# A nanobody against an archaeal nucleotidyltransferase domain

The surface this nanobody covers consists of one side of a helix, the adjacent strands and loops, and the target's C-terminal tail. It belongs to a polymerase beta nucleotidyltransferase domain-containing protein from the TACK group of archaea. All structures and effects described here come from computation, so they are plausible but untested by experiment.

Target sequence: MLKYSTGENPVARKIMLNNVLPRLRALFNEMKGVKVEILFGSIARDGASSHDVDIALLGEENLLYLGYVVSKVAEALGISEDQVDVVSMNQCNPILLSRILGEGVLIKGVNP

Starting nanobody: EVQLVESGGGLVQAGGSLRLSCVASGITISNNILAWYRQPPGNERDWVATISNEQEIYADSVKGRFTVSRDNAKNTLYLQMNSLEPEDTATYYCWDISNNIWGQGTLVTVSS

Structure prediction before any mutation:
């Protein structure tokens, strides 16, 4: 569901899963070298976020690639890079991994 | 060819137990992040449990009842399910997250 502007900074302030997910799918379908991308955090859990977009990746070993992903996600969503958090699932502690897997929404990949 | 094949599903009475197997071929799973997910009838796929190296993490709904394990010599992921409840009825899928490969699922039906 798209929220209408109230005259402030509406798009950058209220980020809706239903708007974001198709844009991220299109973005990541064009990227190679990453096998799994998962939205997590409030946007995945609640369907909306007031600020951050959290993404977990797997299959990436290059730190420059993570910075590239942050930049491309911010561009695709029309938000600031400081609103985008990207983590590698290879480097997650058990608590974070549990959160990613338990609440996350798969961006790219095939559900059986 | 890389495949994950689940087995061990079936019909069981509430309170009963089942052990699911997920046999991998074409890859070695010994150092991978592996997970079980389940899809209840008419619902989205839910995370159940994950095993990585020496970590085993569980969704709250199954904690204390289910145990995930891995036998590296048999290249097999297991899910021991005890104290089964009707709400555990679902198709169970194994997922090799490190390689983004899913199995085709095994059906578990828990009758009251």
């Amino acid at each position: 569901m798209l929220k209408y502007s109230t005259g402030e900074n509406p798009v950058a302030r209220k980020i809706m899963l239903n708007n974001v997910l198709p844009r991220l799918r299109a973005l990541f379908n064009e990227m190679k070298g990453v096998k799994v991308e998962i939205l997590f955090g409030s946007i995945a859990r609640d369907g909306a976020s007031s600020h951050d977009v959290d993404i977990a990746l797997l299959g990436e070993e290059n730190l420059l690639y993570l910075g590239y992903v942050v930049s491309k996600v911010a561009e695709a969503l029309g938000i600031s890079e400081d609103q985008v958090d990207v983590v590698s699932m290879n480097q997650c502690n058990p608590i974070l991994l549990s959160r990613i897997l338990g609440e996350g929404v798969l961006i790219k990949g095939v559900n059986p | 060819e890389v495949q994950l094949v689940e087995s061990g599903g079936g019909l069981v009475q509430a309170g009963g137990s089942l052990r699911l197997s997920c046999v991998a071929s074409g890859i070695t799973i010994s150092n991978n992040i592996l997970a079980w997910y389940r899809q209840p009838p008419g619902n989205e796929r839910d995370w159940v449990a994950t095993i990585s190296n020496e970590q085993e993490i569980y969704a709250d709904s199954v904690k204390g009842r289910f145990t995930v394990s891995r036998d590296n010599a048999k290249n097999t992921l297991y899910l021991q399910m005890n104290s089964l409840e009707p709400e555990d009825t679902a198709t169970y899928y194994c997922w090799d997250i490190s390689n983004n490969i899913w199995g085709q699922g095994t059906l578990v039906t828990v009758s009251s």

Numbering runs sequentially along each chain, without an antibody scheme. At the outset, the binder's Trp47 and Ile57 lie along the target helix, its CDR3 loop meets the strands, and its Arg45 and Trp102 reach the tail. Each round modifies the parent sequence, the best design so far, and is judged against it.

## Round 1: Ile57→Phe/Ile97→Pro

The binder's Ile57, in CDR2, rests on the target's helical Leu97 and Ser98. Its Ile97, in CDR3, lies against the target's Leu58, Met89 and Leu101. Replacing them with phenylalanine and proline is predicted to diminish binding sharply, and no reliable pose emerges. The ring may crowd the helix, or proline may distort CDR3; the two effects cannot be separated.

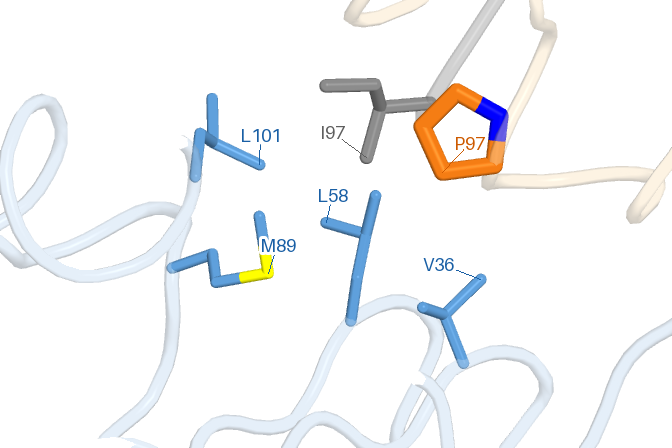
Ile97→Pro, with the old side chain in gray, the new in orange, and target Val36, Leu58, Met89 and Leu101 in blue. Dashes in these pictures mark polar contacts in a single prediction; the description keeps to bonds found in a majority of the models.

## Round 2: Ile33→Val/Ser98→Ala

Ile33 in the binder's CDR1 grazes the target's Leu58, Met89, Asn90 and Leu97, while Ser98 in CDR3 brushes the target's Lys35 and Leu58. With valine and alanine in their places, the nanobody is expected to be a much weaker binder. Its placement becomes uncertain. Lost nonpolar reach or the missing hydroxyl could be responsible.

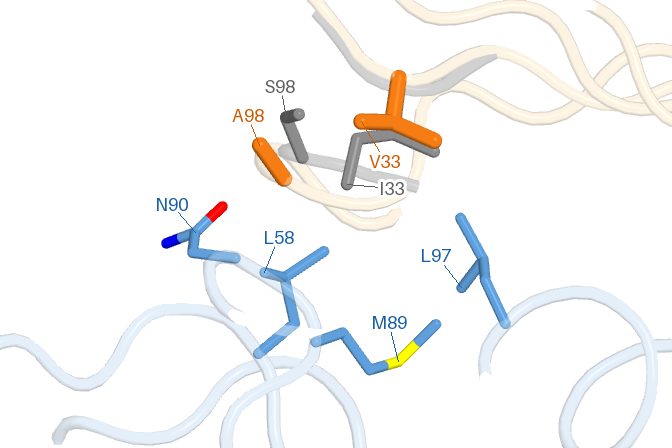
Ile33→Val/Ser98→Ala laid onto the parent's pose, beside target Leu58, Met89, Asn90 and Leu97.

## Round 3: Thr50→Ser

The binder's Thr50, in CDR2, presses against Leu101 of the target helix. Removing its methyl group to give serine brings a predicted gain, and this design becomes the parent sequence. Ser50 only skims the target's Leu101, but binder Ile33 now settles against target Met89, and binder Asn99 hydrogen-bonds to target Lys35. The smaller side chain may let neighboring loops seat more closely.

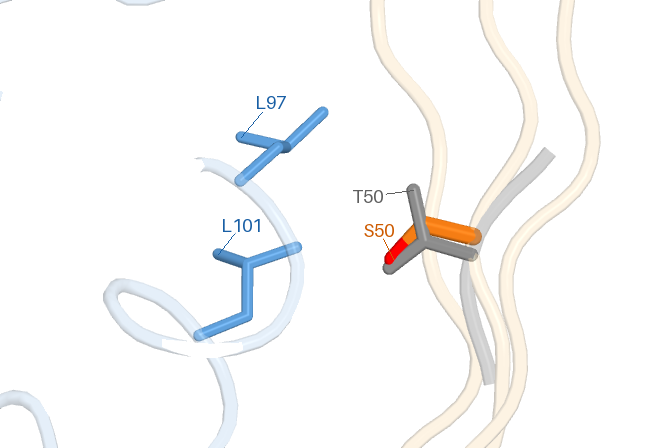
Thr50→Ser near target Leu97 and Leu101.

## Round 4: Gln55→Met

Gln55 in the binder's CDR2 leans on the target's Pro94. Methionine, similar in length but nonpolar, is predicted to diminish binding. It keeps the proline contact, while a distant hydrogen bond from binder Arg45 to the backbone of target Pro112 disappears. The local contacts offer no clear explanation, though a polar amide may suit this spot better.

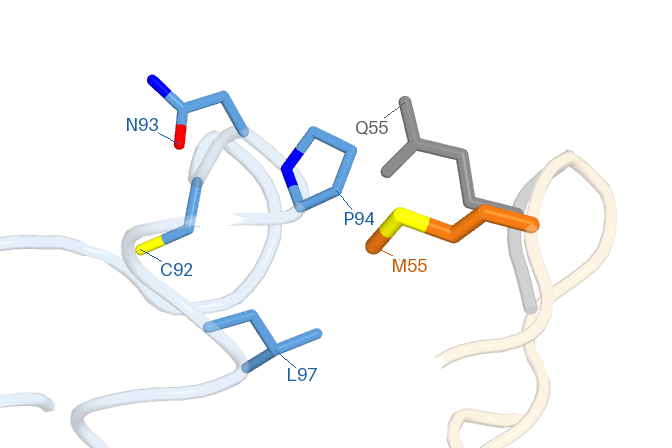
Gln55→Met beside target Cys92, Asn93, Pro94 and Leu97.

## Round 5: Ile33→Leu/Ile97→Leu

The binder's Ile33 now sits against target Leu58 and Met89, and its Ile97 against target Val36, Leu58, Met89 and Leu101. Changing both to leucine is predicted to boost binding, and the pair is carried forward.

Leu33 contacts the target's Leu58 and Leu97, while the binder's Leu97 touches its predecessor's partners more lightly. The binder's Arg45 and Asn99 lose their hydrogen bonds to target Pro112 and Lys35, so these seem dispensable. Leucine has isoleucine's volume but branches farther from the backbone, which may fit this nonpolar patch better. Neither substitution can be credited alone.

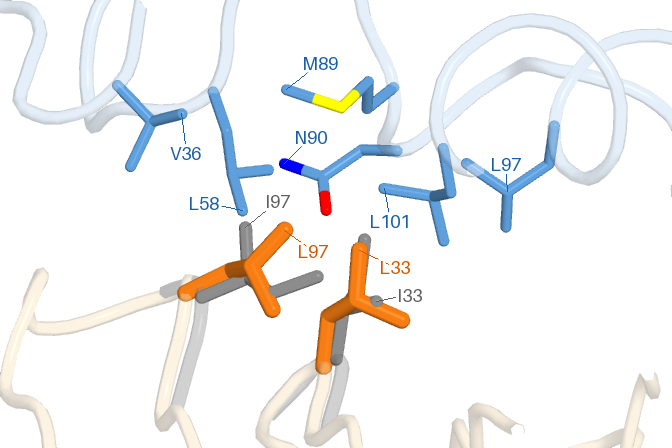
Ile33→Leu/Ile97→Leu among target Val36, Leu58, Met89, Asn90, Leu97 and Leu101.

## Round 6: Leu33→Val

The binder's Leu33 spans Leu58 on a target strand and Leu97 on the target helix. Shortening it to valine produces a large predicted loss. Val33 keeps the strand contact but loses the helix, suggesting that this position needs enough length to bridge them. Valine may therefore also have contributed to the loss in round 2.

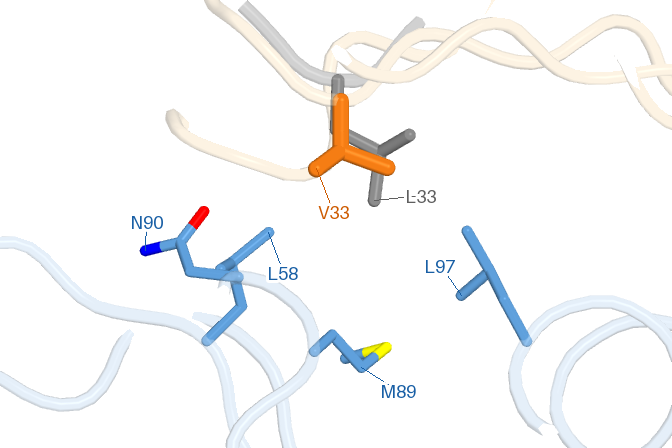
Leu33→Val with target Leu58, Met89, Asn90 and Leu97.

## Round 7: Leu97→Phe

The binder's Leu97 is in light contact with the target's Val36, Leu58, Met89 and Leu101. The phenylalanine variant is expected to be a far weaker binder, and it cannot be placed with confidence. Light contact need not mean spare room: a rigid ring may be too broad for this space.

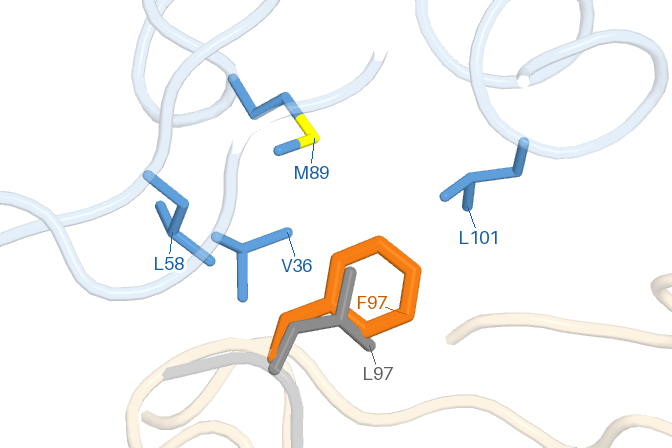
Leu97→Phe laid onto the parent's pose, with target Val36, Leu58, Met89 and Leu101.

## Round 8: Leu33→Pro

Proline replaces the binder's Leu33, which rests on the target's Leu58 and Leu97. The predicted loss is large, with no dependable binding arrangement. Like valine, proline probably lacks the reach to bridge these leucines, and it may also bend the backbone of CDR1.

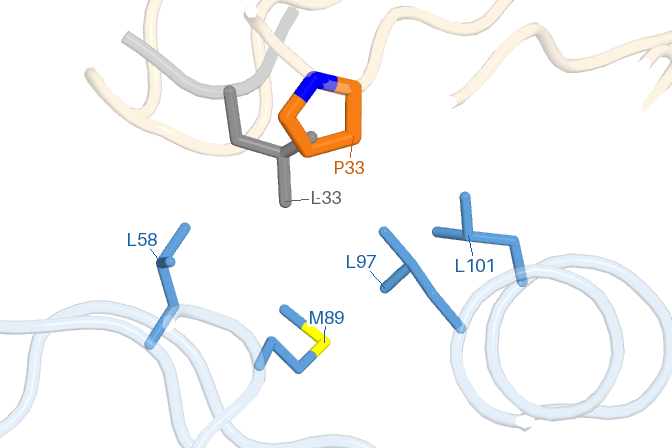
Leu33→Pro near target Leu58, Met89, Leu97 and Leu101.

## Round 9: Ser98→Trp

The binder's Ser98 makes only glancing contact with the target's Lys35 and Leu58. Tryptophan here is predicted to diminish binding. Its ring lies on target Leu58 and Gly59, but binder Leu33 loses its own hold on Leu58. The new contact seems to come at the expense of a more useful one.

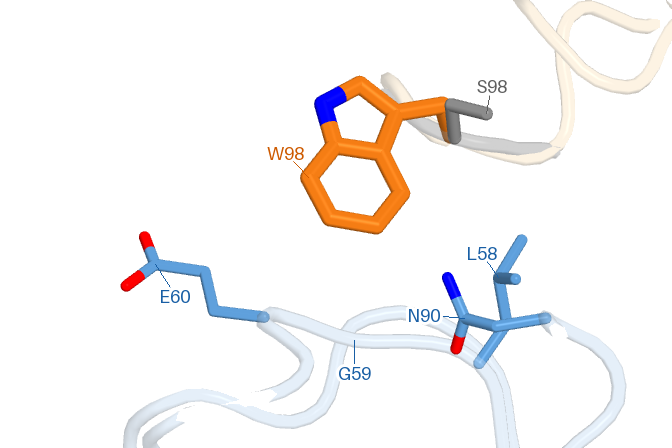
Ser98→Trp beside target Leu58, Gly59, Glu60 and Asn90.

## Round 10: Leu97→Val

The binder's Leu97, which grazes target Val36, Leu58, Met89 and Leu101, is shortened to valine. The result is expected to be a weaker binder. Val97 retains the faint contacts except that with the target's Leu101. Together with the phenylalanine result, this suggests a narrow size range, with valine too short to reach the helix.

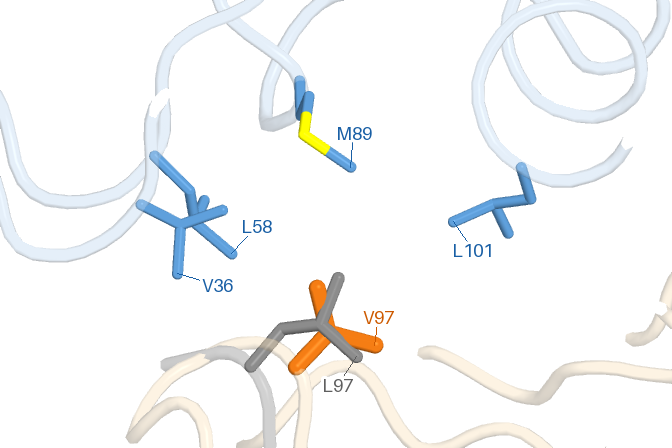
Leu97→Val among target Val36, Leu58, Met89 and Leu101.

## Round 11: Ser52→Arg

Ser52 in the binder's CDR2 has no persistent contact with the target. Substituting arginine is predicted to boost binding, and the variant becomes the parent sequence.

Arg52 hydrogen-bonds to the backbone of the target's Met89 and Cys92 and lies along its Asn90 and Leu97. Backbone carbonyls in a loop are often free to accept hydrogen bonds, and arginine has both the length and the donor groups to engage them. This added anchor probably accounts for the gain.

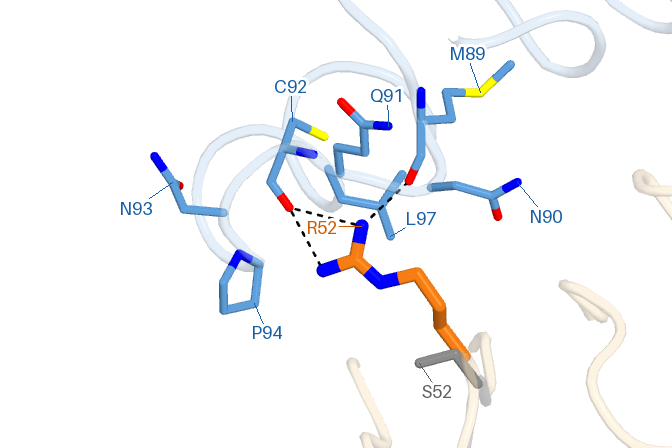
Ser52→Arg beside the target segment from Met89 to Pro94, and target Leu97.

## Round 12: Tyr58→Phe

The binder's Tyr58, also in CDR2, forms no lasting contact with the target. Changing it to phenylalanine leaves predicted binding essentially unchanged, and the parent sequence keeps tyrosine. Phe58 likewise stays clear of the target, so the hydroxyl appears to play no part in recognition.

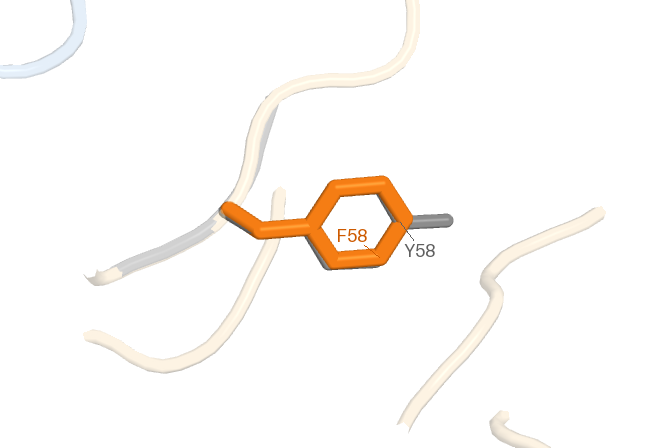
Tyr58→Phe, with no target residue close enough to be drawn.

## Round 13: Gln55→Trp

The binder's Gln55, still resting on target Pro94, becomes tryptophan. A predicted loss follows, although the ring maintains that contact.

Elsewhere, the binder's Trp95, Asn100 and Trp102 pick up contacts with target Gly109. Binder Tyr37 loses its hydrogen bond to the backbone of target Leu101, and Trp102 leaves target Pro112. These changes suggest a shift in how the nanobody sits. As with methionine, a more hydrophobic side chain appears to offer no advantage over glutamine.

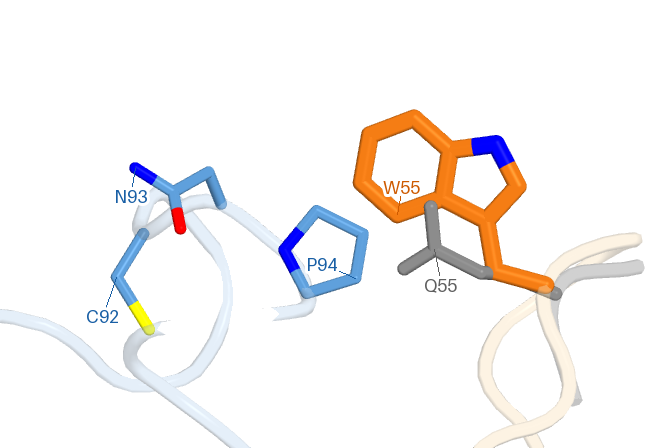
Gln55→Trp next to target Cys92, Asn93 and Pro94.

## Round 14: Leu97→Asp

In the current parent sequence, binder Leu97 skims the target's Lys35, Val36, Leu58, Met89 and Leu101. Aspartate is predicted to diminish binding severely, leaving no well-defined complex. Despite the nearby lysine, the surroundings are mostly nonpolar, and stripping water from a carboxylate there is probably too costly.

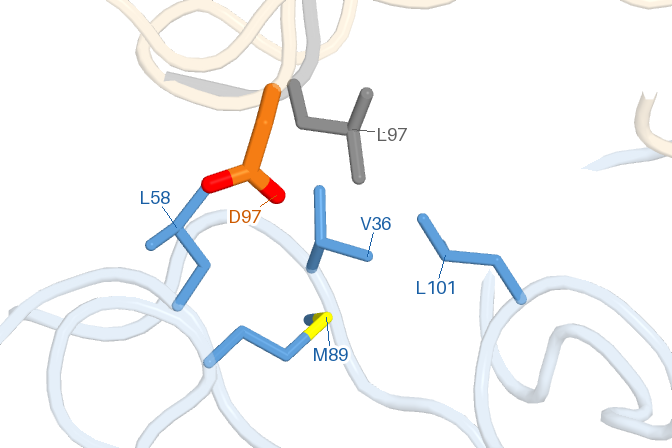
Leu97→Asp laid onto the parent's pose, with target Val36, Leu58, Met89 and Leu101.

## Round 15: Asn100→Leu

Asn100 in the binder's CDR3 hydrogen-bonds to the backbone of target Lys35 and rests against target Val36. With leucine here, the nanobody is expected to be a weaker binder. Leu100 contacts the target's Val36 and Leu106, while binder Trp95 trades target Val36 for Pro112. Leucine's side chain cannot form hydrogen bonds, and the extra nonpolar contact apparently does not repay the lost link to the strand.

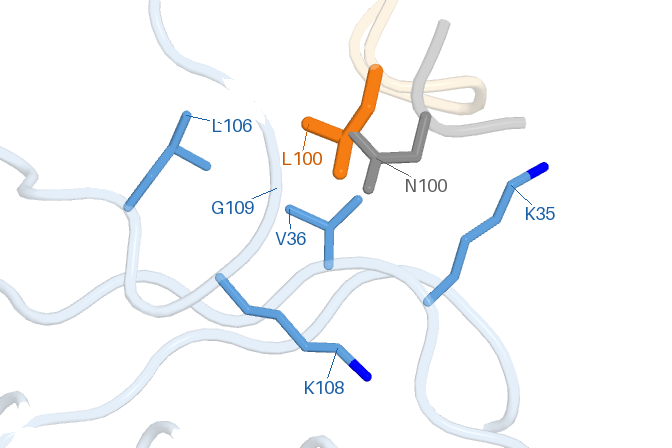
Asn100→Leu near target Lys35, Val36, Leu106, Lys108 and Gly109.

## Round 16: Leu97→Phe with Arg52 present

Phenylalanine again replaces binder Leu97, which lightly touches target Lys35, Val36, Leu58, Met89 and Leu101, this time in a parent sequence carrying Arg52. The outcome is a large predicted loss.

A pose is now available, with Phe97 pressed against the target's Val36, Met89 and Leu101. Binder Leu33 gains target Met89, but binder Trp95 moves from target Val36 to Pro112. The ring seems to fit only by displacing a neighbor, consistent with a site sized for leucine or isoleucine.

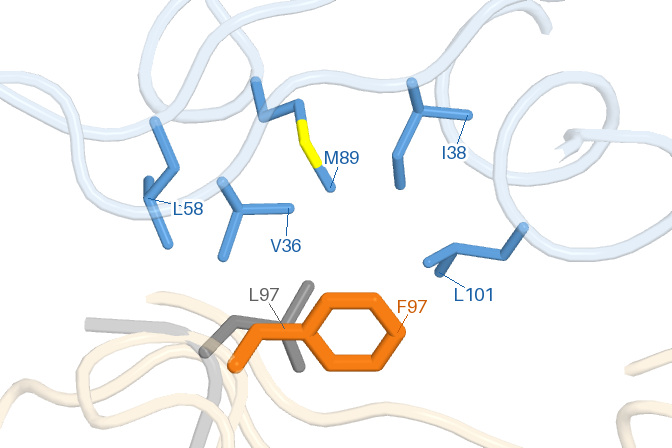
Leu97→Phe among target Val36, Ile38, Leu58, Met89 and Leu101.

## The resulting design: Ile33→Leu/Thr50→Ser/Ser52→Arg/Ile97→Leu

The best design overall is the one from round 11. It is expected to be a much stronger binder than the starting nanobody, and its interface is modelled with confidence.

Final nanobody: EVQLVESGGGLVQAGGSLRLSCVASGITISNNLLAWYRQPPGNERDWVASIRNEQEIYADSVKGRFTVSRDNAKNTLYLQMNSLEPEDTATYYCWDLSNNIWGQGTLVTVSS

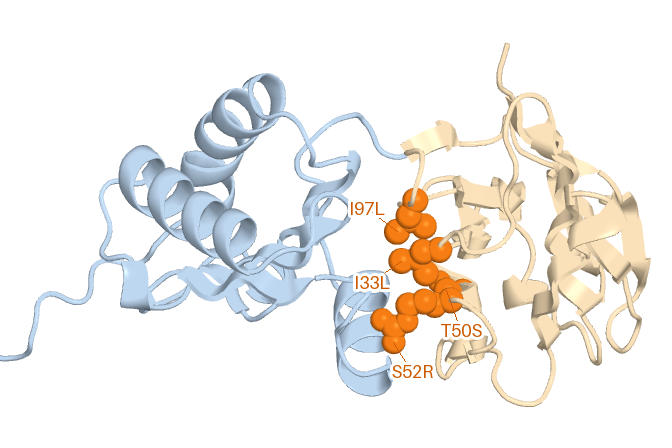
The final complex, with the target in pale blue, the binder in pale orange and the substituted side chains as orange spheres.

## What this target wants from a binder

The predictions favor medium-sized aliphatic side chains over the nonpolar patch between the target's strands and helix. Leucine at binder position 33 bridges target Leu58 and Leu97, and leucine at binder position 97 fits loosely among target Val36, Leu58, Met89 and Leu101. Valine is disfavored at both positions, as are proline at 33 and phenylalanine or aspartate at 97.

Around this patch, they favor polar groups that reach the target's backbone: binder Arg52 to Met89 and Cys92, Asn100 to Lys35, and Tyr37 to Leu101. Serine is preferred to threonine at binder position 50, and glutamine to methionine or tryptophan at 55.

The rest of the modelled interface rests on binder Trp47 and Ile57 along the helix, Trp95 on target Val36 and Leu106, and Arg45 and Trp102 on target Pro112. Like Tyr37, none of these is varied alone, so their importance is inferred from contacts. The predictions argue against adding hydrophobic bulk merely to touch more surface, since at binder positions 97, 98 and 100 the new contacts come with the loss of existing ones.